User: The target is a Wzt C-terminal domain-containing protein from unclassified Candidatus Melainabacteria.

Target sequence: MVSPSLLPRHNIGAICSQVSFDKVTHAVHLLNIQNVFQTPTLPATLSQFVVANQWTNAQGNFLQQLEIYTPSGQLLAERKNQFTITSSPPISCHWCIDSFSMMLTLRETGVYFVTISIGRLEGPMESVCNIPFECRLVPVQSAG

Starting nanobody, numbered sequentially: EVQLVESGGGLVQAGGSLRLSCVASGIEFGGFEMAWYRQPPGNERDWVATIYFDEPAYADSVKGRFTVSRDNAKNTLYLQMNSLEPEDTATYYCWDQANYIWGQGTLVTVSS

Predicted complex (target, then binder):
């Protein structure tokens, strides 16, 4: 009898401007990690917004759900990533990269949340992380 | 702007081979998860193969016949399809997980 697979552990979650990697080592680069976005006007479409999540310590097939909520509690965006971890524990990991660059339009000031959930395919989802970010309205400096 | 463009589809006899290409632009290629899906006529889109860095994965129906690979210098994802069967007839789509986008598709027809 084979025991059910454990869900992977959420090791890293970050909002960054870009993600790249070393083509030889496969080291992942998270560029310009930030949680505050300033804009002179609303609505504002963010030009660079990439969410990176690293999952570890499990083998099998999984589903990541990523949701972005506004300060007023409305669902702004959602993505599902089905992925497979084929390497055996304890050193097994998978990066889920979700780019919203030029796709995410903010209409409110305040604190937003990126909510990360994990589950097996067709199974229940478990919320494991909330990554906050803030939209700040900053007046354009007049040259006079 | 991110774009995916598939090519290499066509008509082939059963037992034959085809190589599909998906050229990506506007993204950092080579490390993120990309996949091939297919949509048979009148049916839903089915997963075919995925590549994550150098780690491929395949649907059971294509294991041993199809090989997914990529060329980072050309920003191109490939699907080598061997021992083609009539049930492989479908429009094949490239999928980029990070940007959550599909290509336009390339039609593969396998005749008996």
């Amino acid at each position: 009898m084979v025991s059910p697979s454990l869900l992977p552990r959420h090791n890293i979650g970050a909002i960054c401007s870009q993600v790249s990697f070393d083509k030889v080592t496969h080291a992942v680069h998270l560029l310009n990690i930030q949680n505050v976005f300033q804009t002179p006007t609303l609505p504002a479409t963010l030009s660079q917004f990439v969410v990176a999540n690293q999952w570890t310590n499990a083998q099998g097939n999984f589903l990541q759900q990523l949701e972005i909520y506004t300060p007023s509690g409305q669902l702004l965006a959602e993505r599902k990533n089905q992925f497979t971890i084929t390497s055996s524990p304890p050193i097994s990991c998978h990066w889920c990269i979700d780019s919203f660059s030029m796709m995410l339009t903010l209409r409110e000031t305040g604190v937003y949340f990126v909510t990360i959930s994990i589950g097996r395919l067709e199974g229940p989802m478990e919320s494991v992380c909330n990554i906050p970010f803030e939209c700040r309205l900053v007046p354009v400096q007049s040259a006079g | 702007e991110v774009q995916l463009v598939e090519s290499g589809g066509g008509l082939v006899q059963a037992g034959g081979s085809l190589r599909l290409s998906c050229v990506a632009s506007g993204i950092e290629f080579g490390g993120f998860e990309m996949a091939w899906y297919r949509q048979p006529p009148g049916n839903e889109r089915d997963w075919v193969a995925t590549i994550y860095f150098d780690e491929p994965a395949y649907a059971d129906s294509v294991k041993g016949r199809f090989t997914v690979s990529r060329d980072n210098a050309k920003n191109t994802l490939y699907l080598q399809m061997n021992s083609l069967e009539p049930e492989d007839t479908a429009t094949y789509y490239c999928w980029d997980q990070a940007n959550y986008i599909w290509g336009q598709g390339t039609l593969v027809t396998v005749s008996s």

All structures and changes in binding here are predicted rather than measured.

How does the candidate N99T fare?

Expert: Binder N99, in CDR3, only grazes target R79, S99 and M103. Threonine is predicted to weaken binding greatly, so the starting nanobody remains the working design. No reliable pose emerges, which such faint contacts do not explain.

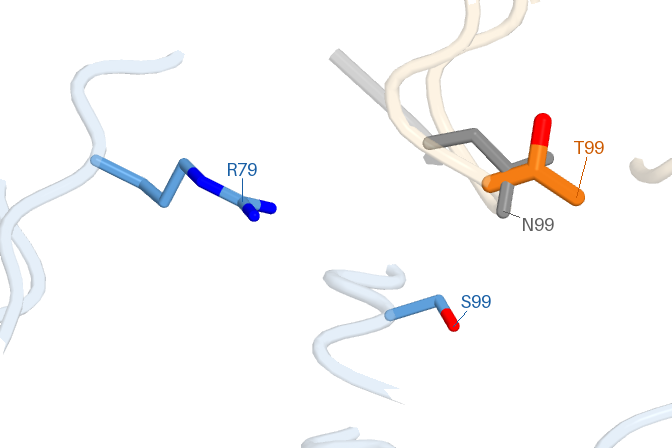
N99T near target R79 and S99, with the old side chain gray, the new one orange and target residues blue. Dashes in these pictures mark polar contacts in a single prediction; the discussion ignores those that don't recur across predictions.

User: What about G30R?

Expert: G30, in CDR1, brushes target F21. Arginine is predicted to impair binding severely. The nanobody cannot be placed confidently, perhaps because the loop needs glycine's small size or flexibility.

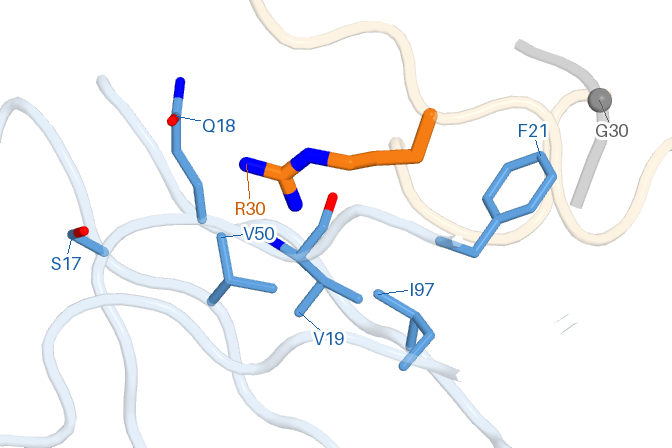
G30R overlaid on the earlier pose, near target V19 and F21.

User: And Y52R?

Expert: Y52, in CDR2, rests against target H94 and hydrogen-bonds to the backbone of target W95. The mutation is predicted to weaken binding sharply. There is no dependable pose; a flexible, charged chain probably substitutes poorly for the ring and its hydroxyl.

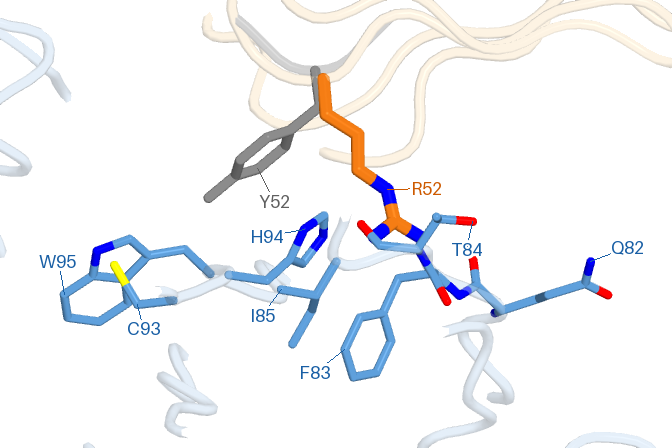
Y52R overlaid on the earlier pose, near target H94 and W95.

User: What happens with F32P, A98F and N99Y together?

Expert: In CDR1, F32 contacts target V19 and I97. In CDR3, A98 touches target I97 and pairs backbones with target S99, while N99 makes only glancing contacts. The combination is predicted to improve binding and becomes the working design.

P32 now meets target F21. F98 keeps alanine's contacts, reaches target V50 and hydrogen-bonds through its backbone to target R79, while Y99 stays peripheral. Binder A57 gains contact with target T84, and binder Q97 loses its bond to the target K80 backbone. Fuller hydrophobic packing may explain the gain, though this candidate alone cannot credit any one mutation.

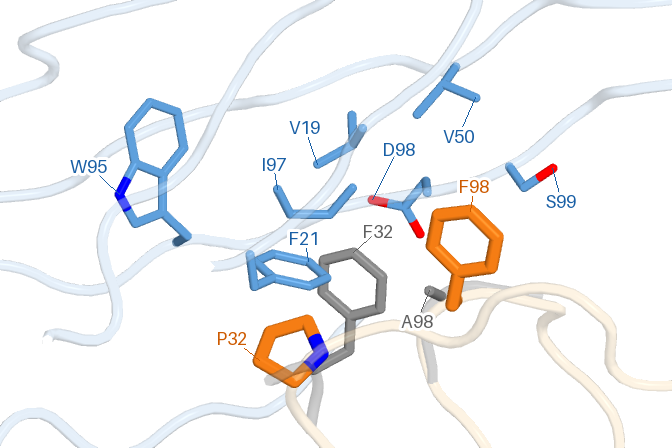
A98F and F32P among target F21, V50, I97 and S99.

User: What does A57T do?

Expert: A57, in CDR2, lies against target T84. Predicted binding is essentially unchanged, so alanine stays. Threonine makes the same contact, its hydroxyl apparently adding little.

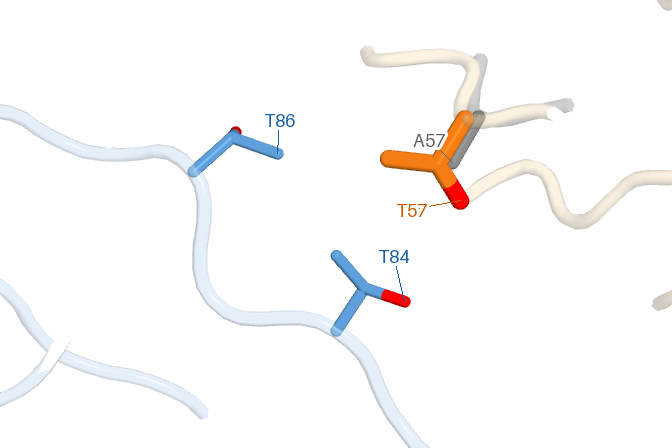
A57T beside target T84 and T86.

User: How about Y100D?

Expert: Y100, in CDR3, leans on target R79 and hydrogen-bonds to the target K80 backbone. The mutation is predicted to leave binding about level and is not kept. Aspartate forms a salt bridge with R79, and binder Q97 gains a hydrogen bond to target N81. These may simply offset the lost bond to K80.

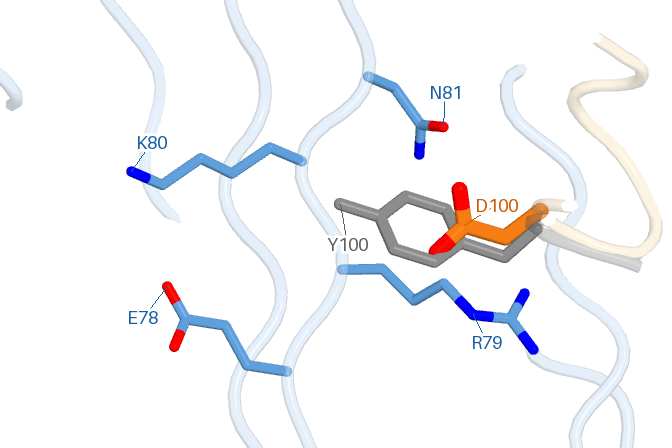
Y100D beside target R79, K80 and N81.

User: And F53G?

Expert: F53, in CDR2, nestles against target F21 and H26. Glycine is predicted to impair binding greatly. No convincing pose remains, plausibly because the aromatic packing disappears and the loop loosens.

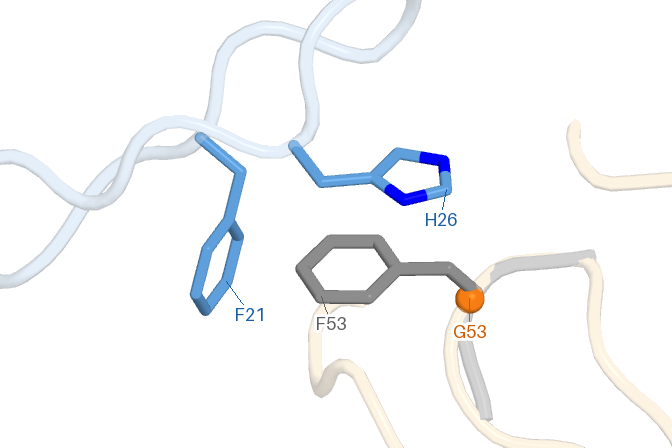
F53G overlaid on the earlier pose, near target F21 and H26.

User: What comes of Y99H?

Expert: Y99, in CDR3, just skims target R79 and M103. Little change in binding is predicted, and tyrosine stays. Histidine touches the same pair as lightly, suggesting that neither ring contributes much directly.

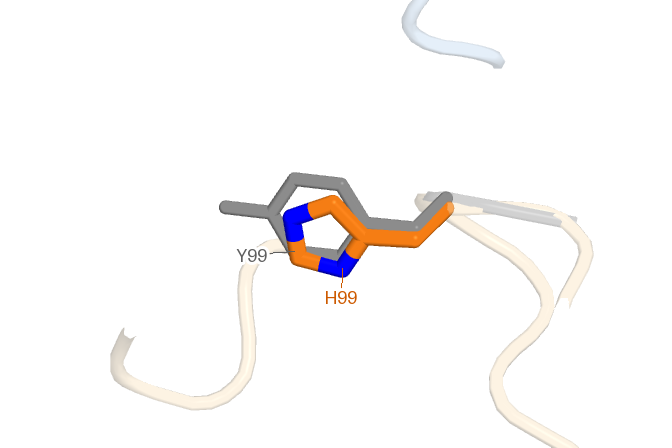
Y99H, with no target residue close enough to draw.

User: What if G30E, P32A and Y52K are combined?

Expert: In CDR1, G30 grazes target F21 and P32 presses against it; in CDR2, Y52 engages target H94 and W95. Together the mutations are predicted to weaken binding drastically, leaving no trustworthy pose. Losing Y52 or G30 could be responsible, given the arginine candidates, but the effects cannot be separated.

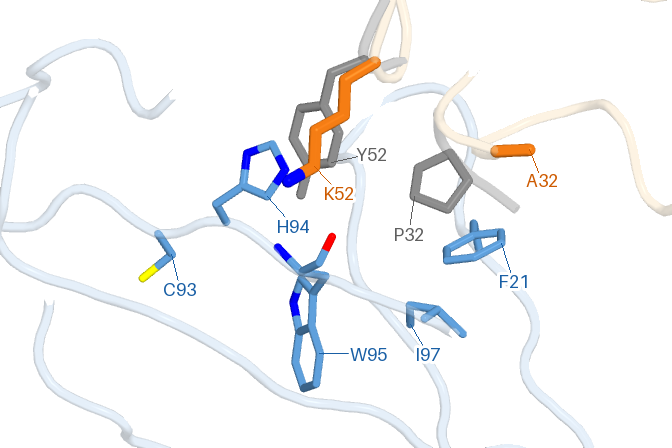
Y52K and P32A overlaid on the earlier pose, near target F21, H94 and W95.

User: What about F98A alone?

Expert: F98, in CDR3, covers target V50, I97 and S99, with backbone hydrogen bonds to target R79 and S99. Returning to alanine is predicted to impair binding heavily, so F98 stays. The backbone bonds and I97 contact survive, but the V50 contact goes and the pose shifts: binder Y99 settles on target S99, and binder A57 leaves target T84. The large ring therefore seems to anchor the working design.

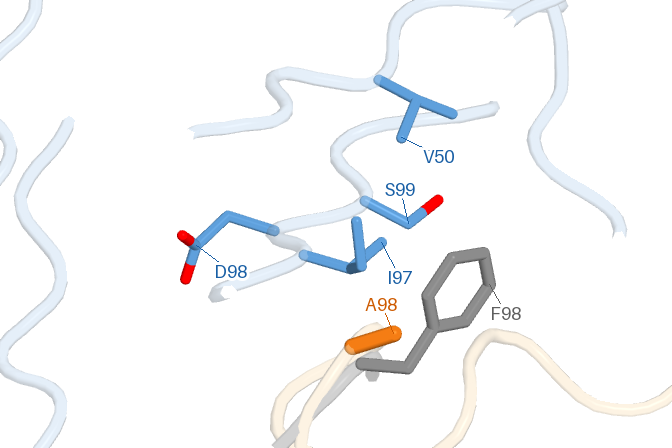
F98A near target V50, I97 and S99.

User: How does G31F fare?

Expert: G31, in CDR1, scarcely reaches target F21. Phenylalanine is predicted to strengthen binding and joins the working design. Its ring lies against target F21 and K23. Binder E28 gains a salt bridge to K23, binder F98 reaches F21, and binder W95 packs against target N81 while binder Q97 ceases to. The ring probably covers nonpolar surface that glycine leaves exposed.

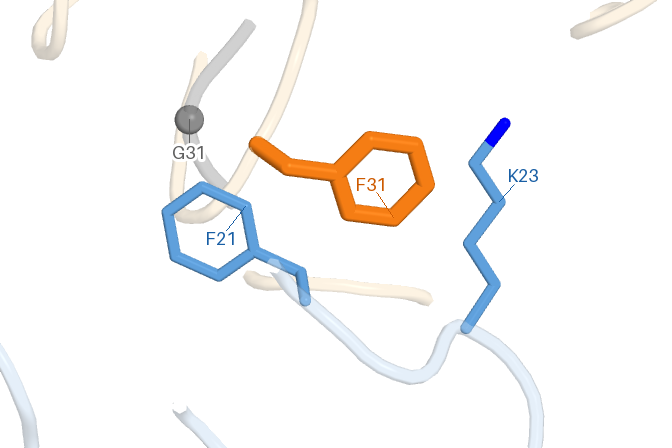
G31F beside target F21 and K23.

User: And D54H?

Expert: D54, in CDR2, hydrogen-bonds to target H26. Binding is predicted to stay much the same, so aspartate remains. Histidine packs against H26 instead, and binder E28 loses its salt bridge to target K23. The new packing may balance the losses.

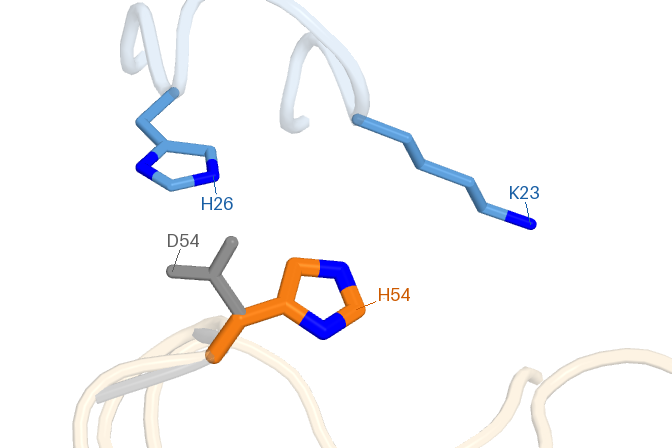
D54H beside target K23 and H26.

User: What does P32V do?

Expert: P32, in CDR1, now touches target F21 and I97. Valine is predicted to weaken binding, and proline stays. V32 keeps only the F21 contact. Binder F29 gains target V19, but binder E28 loses its salt bridge and binder F98 loses target F21. Proline's rigidity may hold the loop in a shape that suits its neighbors.

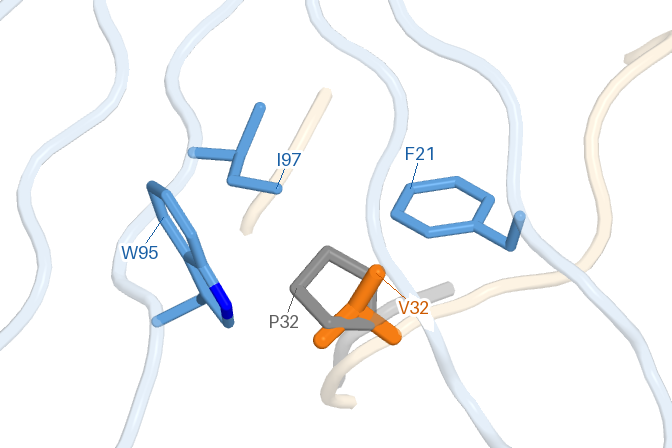
P32V near target F21, W95 and I97.

User: What about W95Y in the binder?

Expert: This CDR3 tryptophan sits against target N81. Tyrosine is predicted to impair binding severely. No pose is reliable, perhaps because the smaller ring cannot both reach N81 and support the base of the loop.

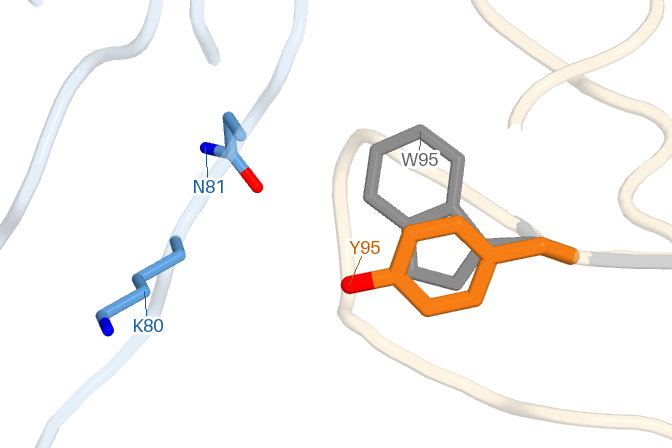
Binder W95Y overlaid on the earlier pose, near target K80 and N81.

User: How do E33D, Y52Q and Y100H do together?

Expert: E33, in CDR1, hydrogen-bonds to target H94. Y52, in CDR2, engages target H94 and W95, and Y100, in CDR3, target R79 and K80. This candidate is predicted to weaken binding greatly.

D33 and Q52 both hydrogen-bond to H94, and H100 still meets R79, but both tyrosines' bonds to the target backbone vanish. Binder F31 also leaves target K23, binder Q97 leaves target C96, and binder F98 loses its bond to R79. The missing tyrosine bonds may matter, though no mutation is isolated.

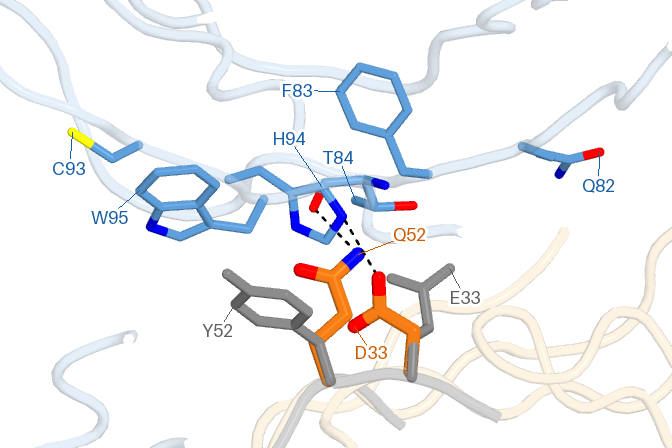
Y52Q and E33D near target H94 and W95.

User: And P32K, F53H and F98S?

Expert: P32, F53 and F98, one from each CDR, all contact target F21. P32 also touches target I97, F53 target H26, and F98 target V50, R79, I97 and S99. The trio is predicted to impair binding profoundly. No credible pose results, probably because polar side chains break up a hydrophobic cluster.

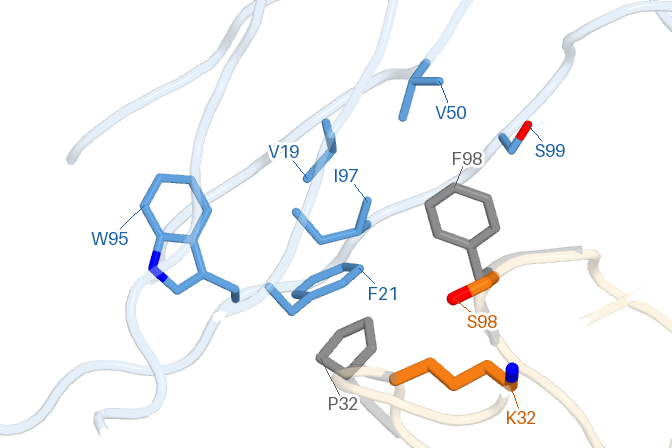
F98S and P32K overlaid on the earlier pose, near target F21, V50 and I97.

User: Which design is best overall?

Expert: The working design carrying G31F, F32P, A98F and N99Y. This set is predicted to strengthen binding greatly over the start, with moderate confidence in the interface.

Its sequence: EVQLVESGGGLVQAGGSLRLSCVASGIEFGFPEMAWYRQPPGNERDWVATIYFDEPAYADSVKGRFTVSRDNAKNTLYLQMNSLEPEDTATYYCWDQFYYIWGQGTLVTVSS

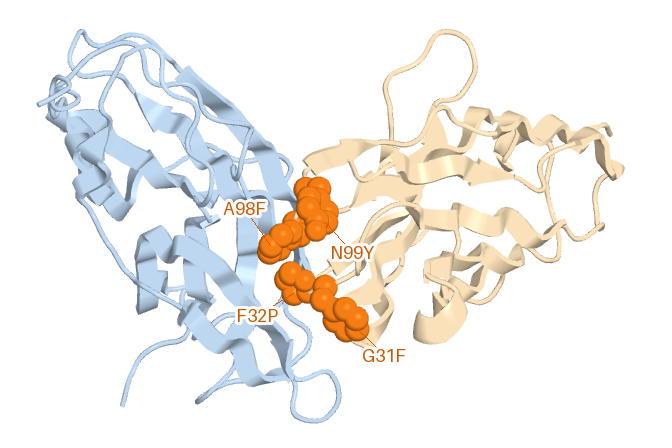
The final complex, with the target pale blue, the binder pale orange and side chains that differ from the start as orange spheres.

User: What does this target want from a binder?

Expert: The predictions favor hydrophobic cover around target F21, V50 and I97, supplied by aromatic rings at binder positions 31, 53 and 98 and proline at 32. They also favor tyrosine at binder 52, against target H94 and the target W95 backbone, and tryptophan at binder 95, against target N81.

Binder positions 54, 57 and 100 each tolerate the one substitution tried alone, though even a new salt bridge brings no predicted gain. Position 99 accepts tyrosine or histidine, while threonine fares badly in the starting design. The predictions argue against arginine at 30 or 52, shrinking the side chains at 53, 95 or 98, and making the hydrophobic cluster polar.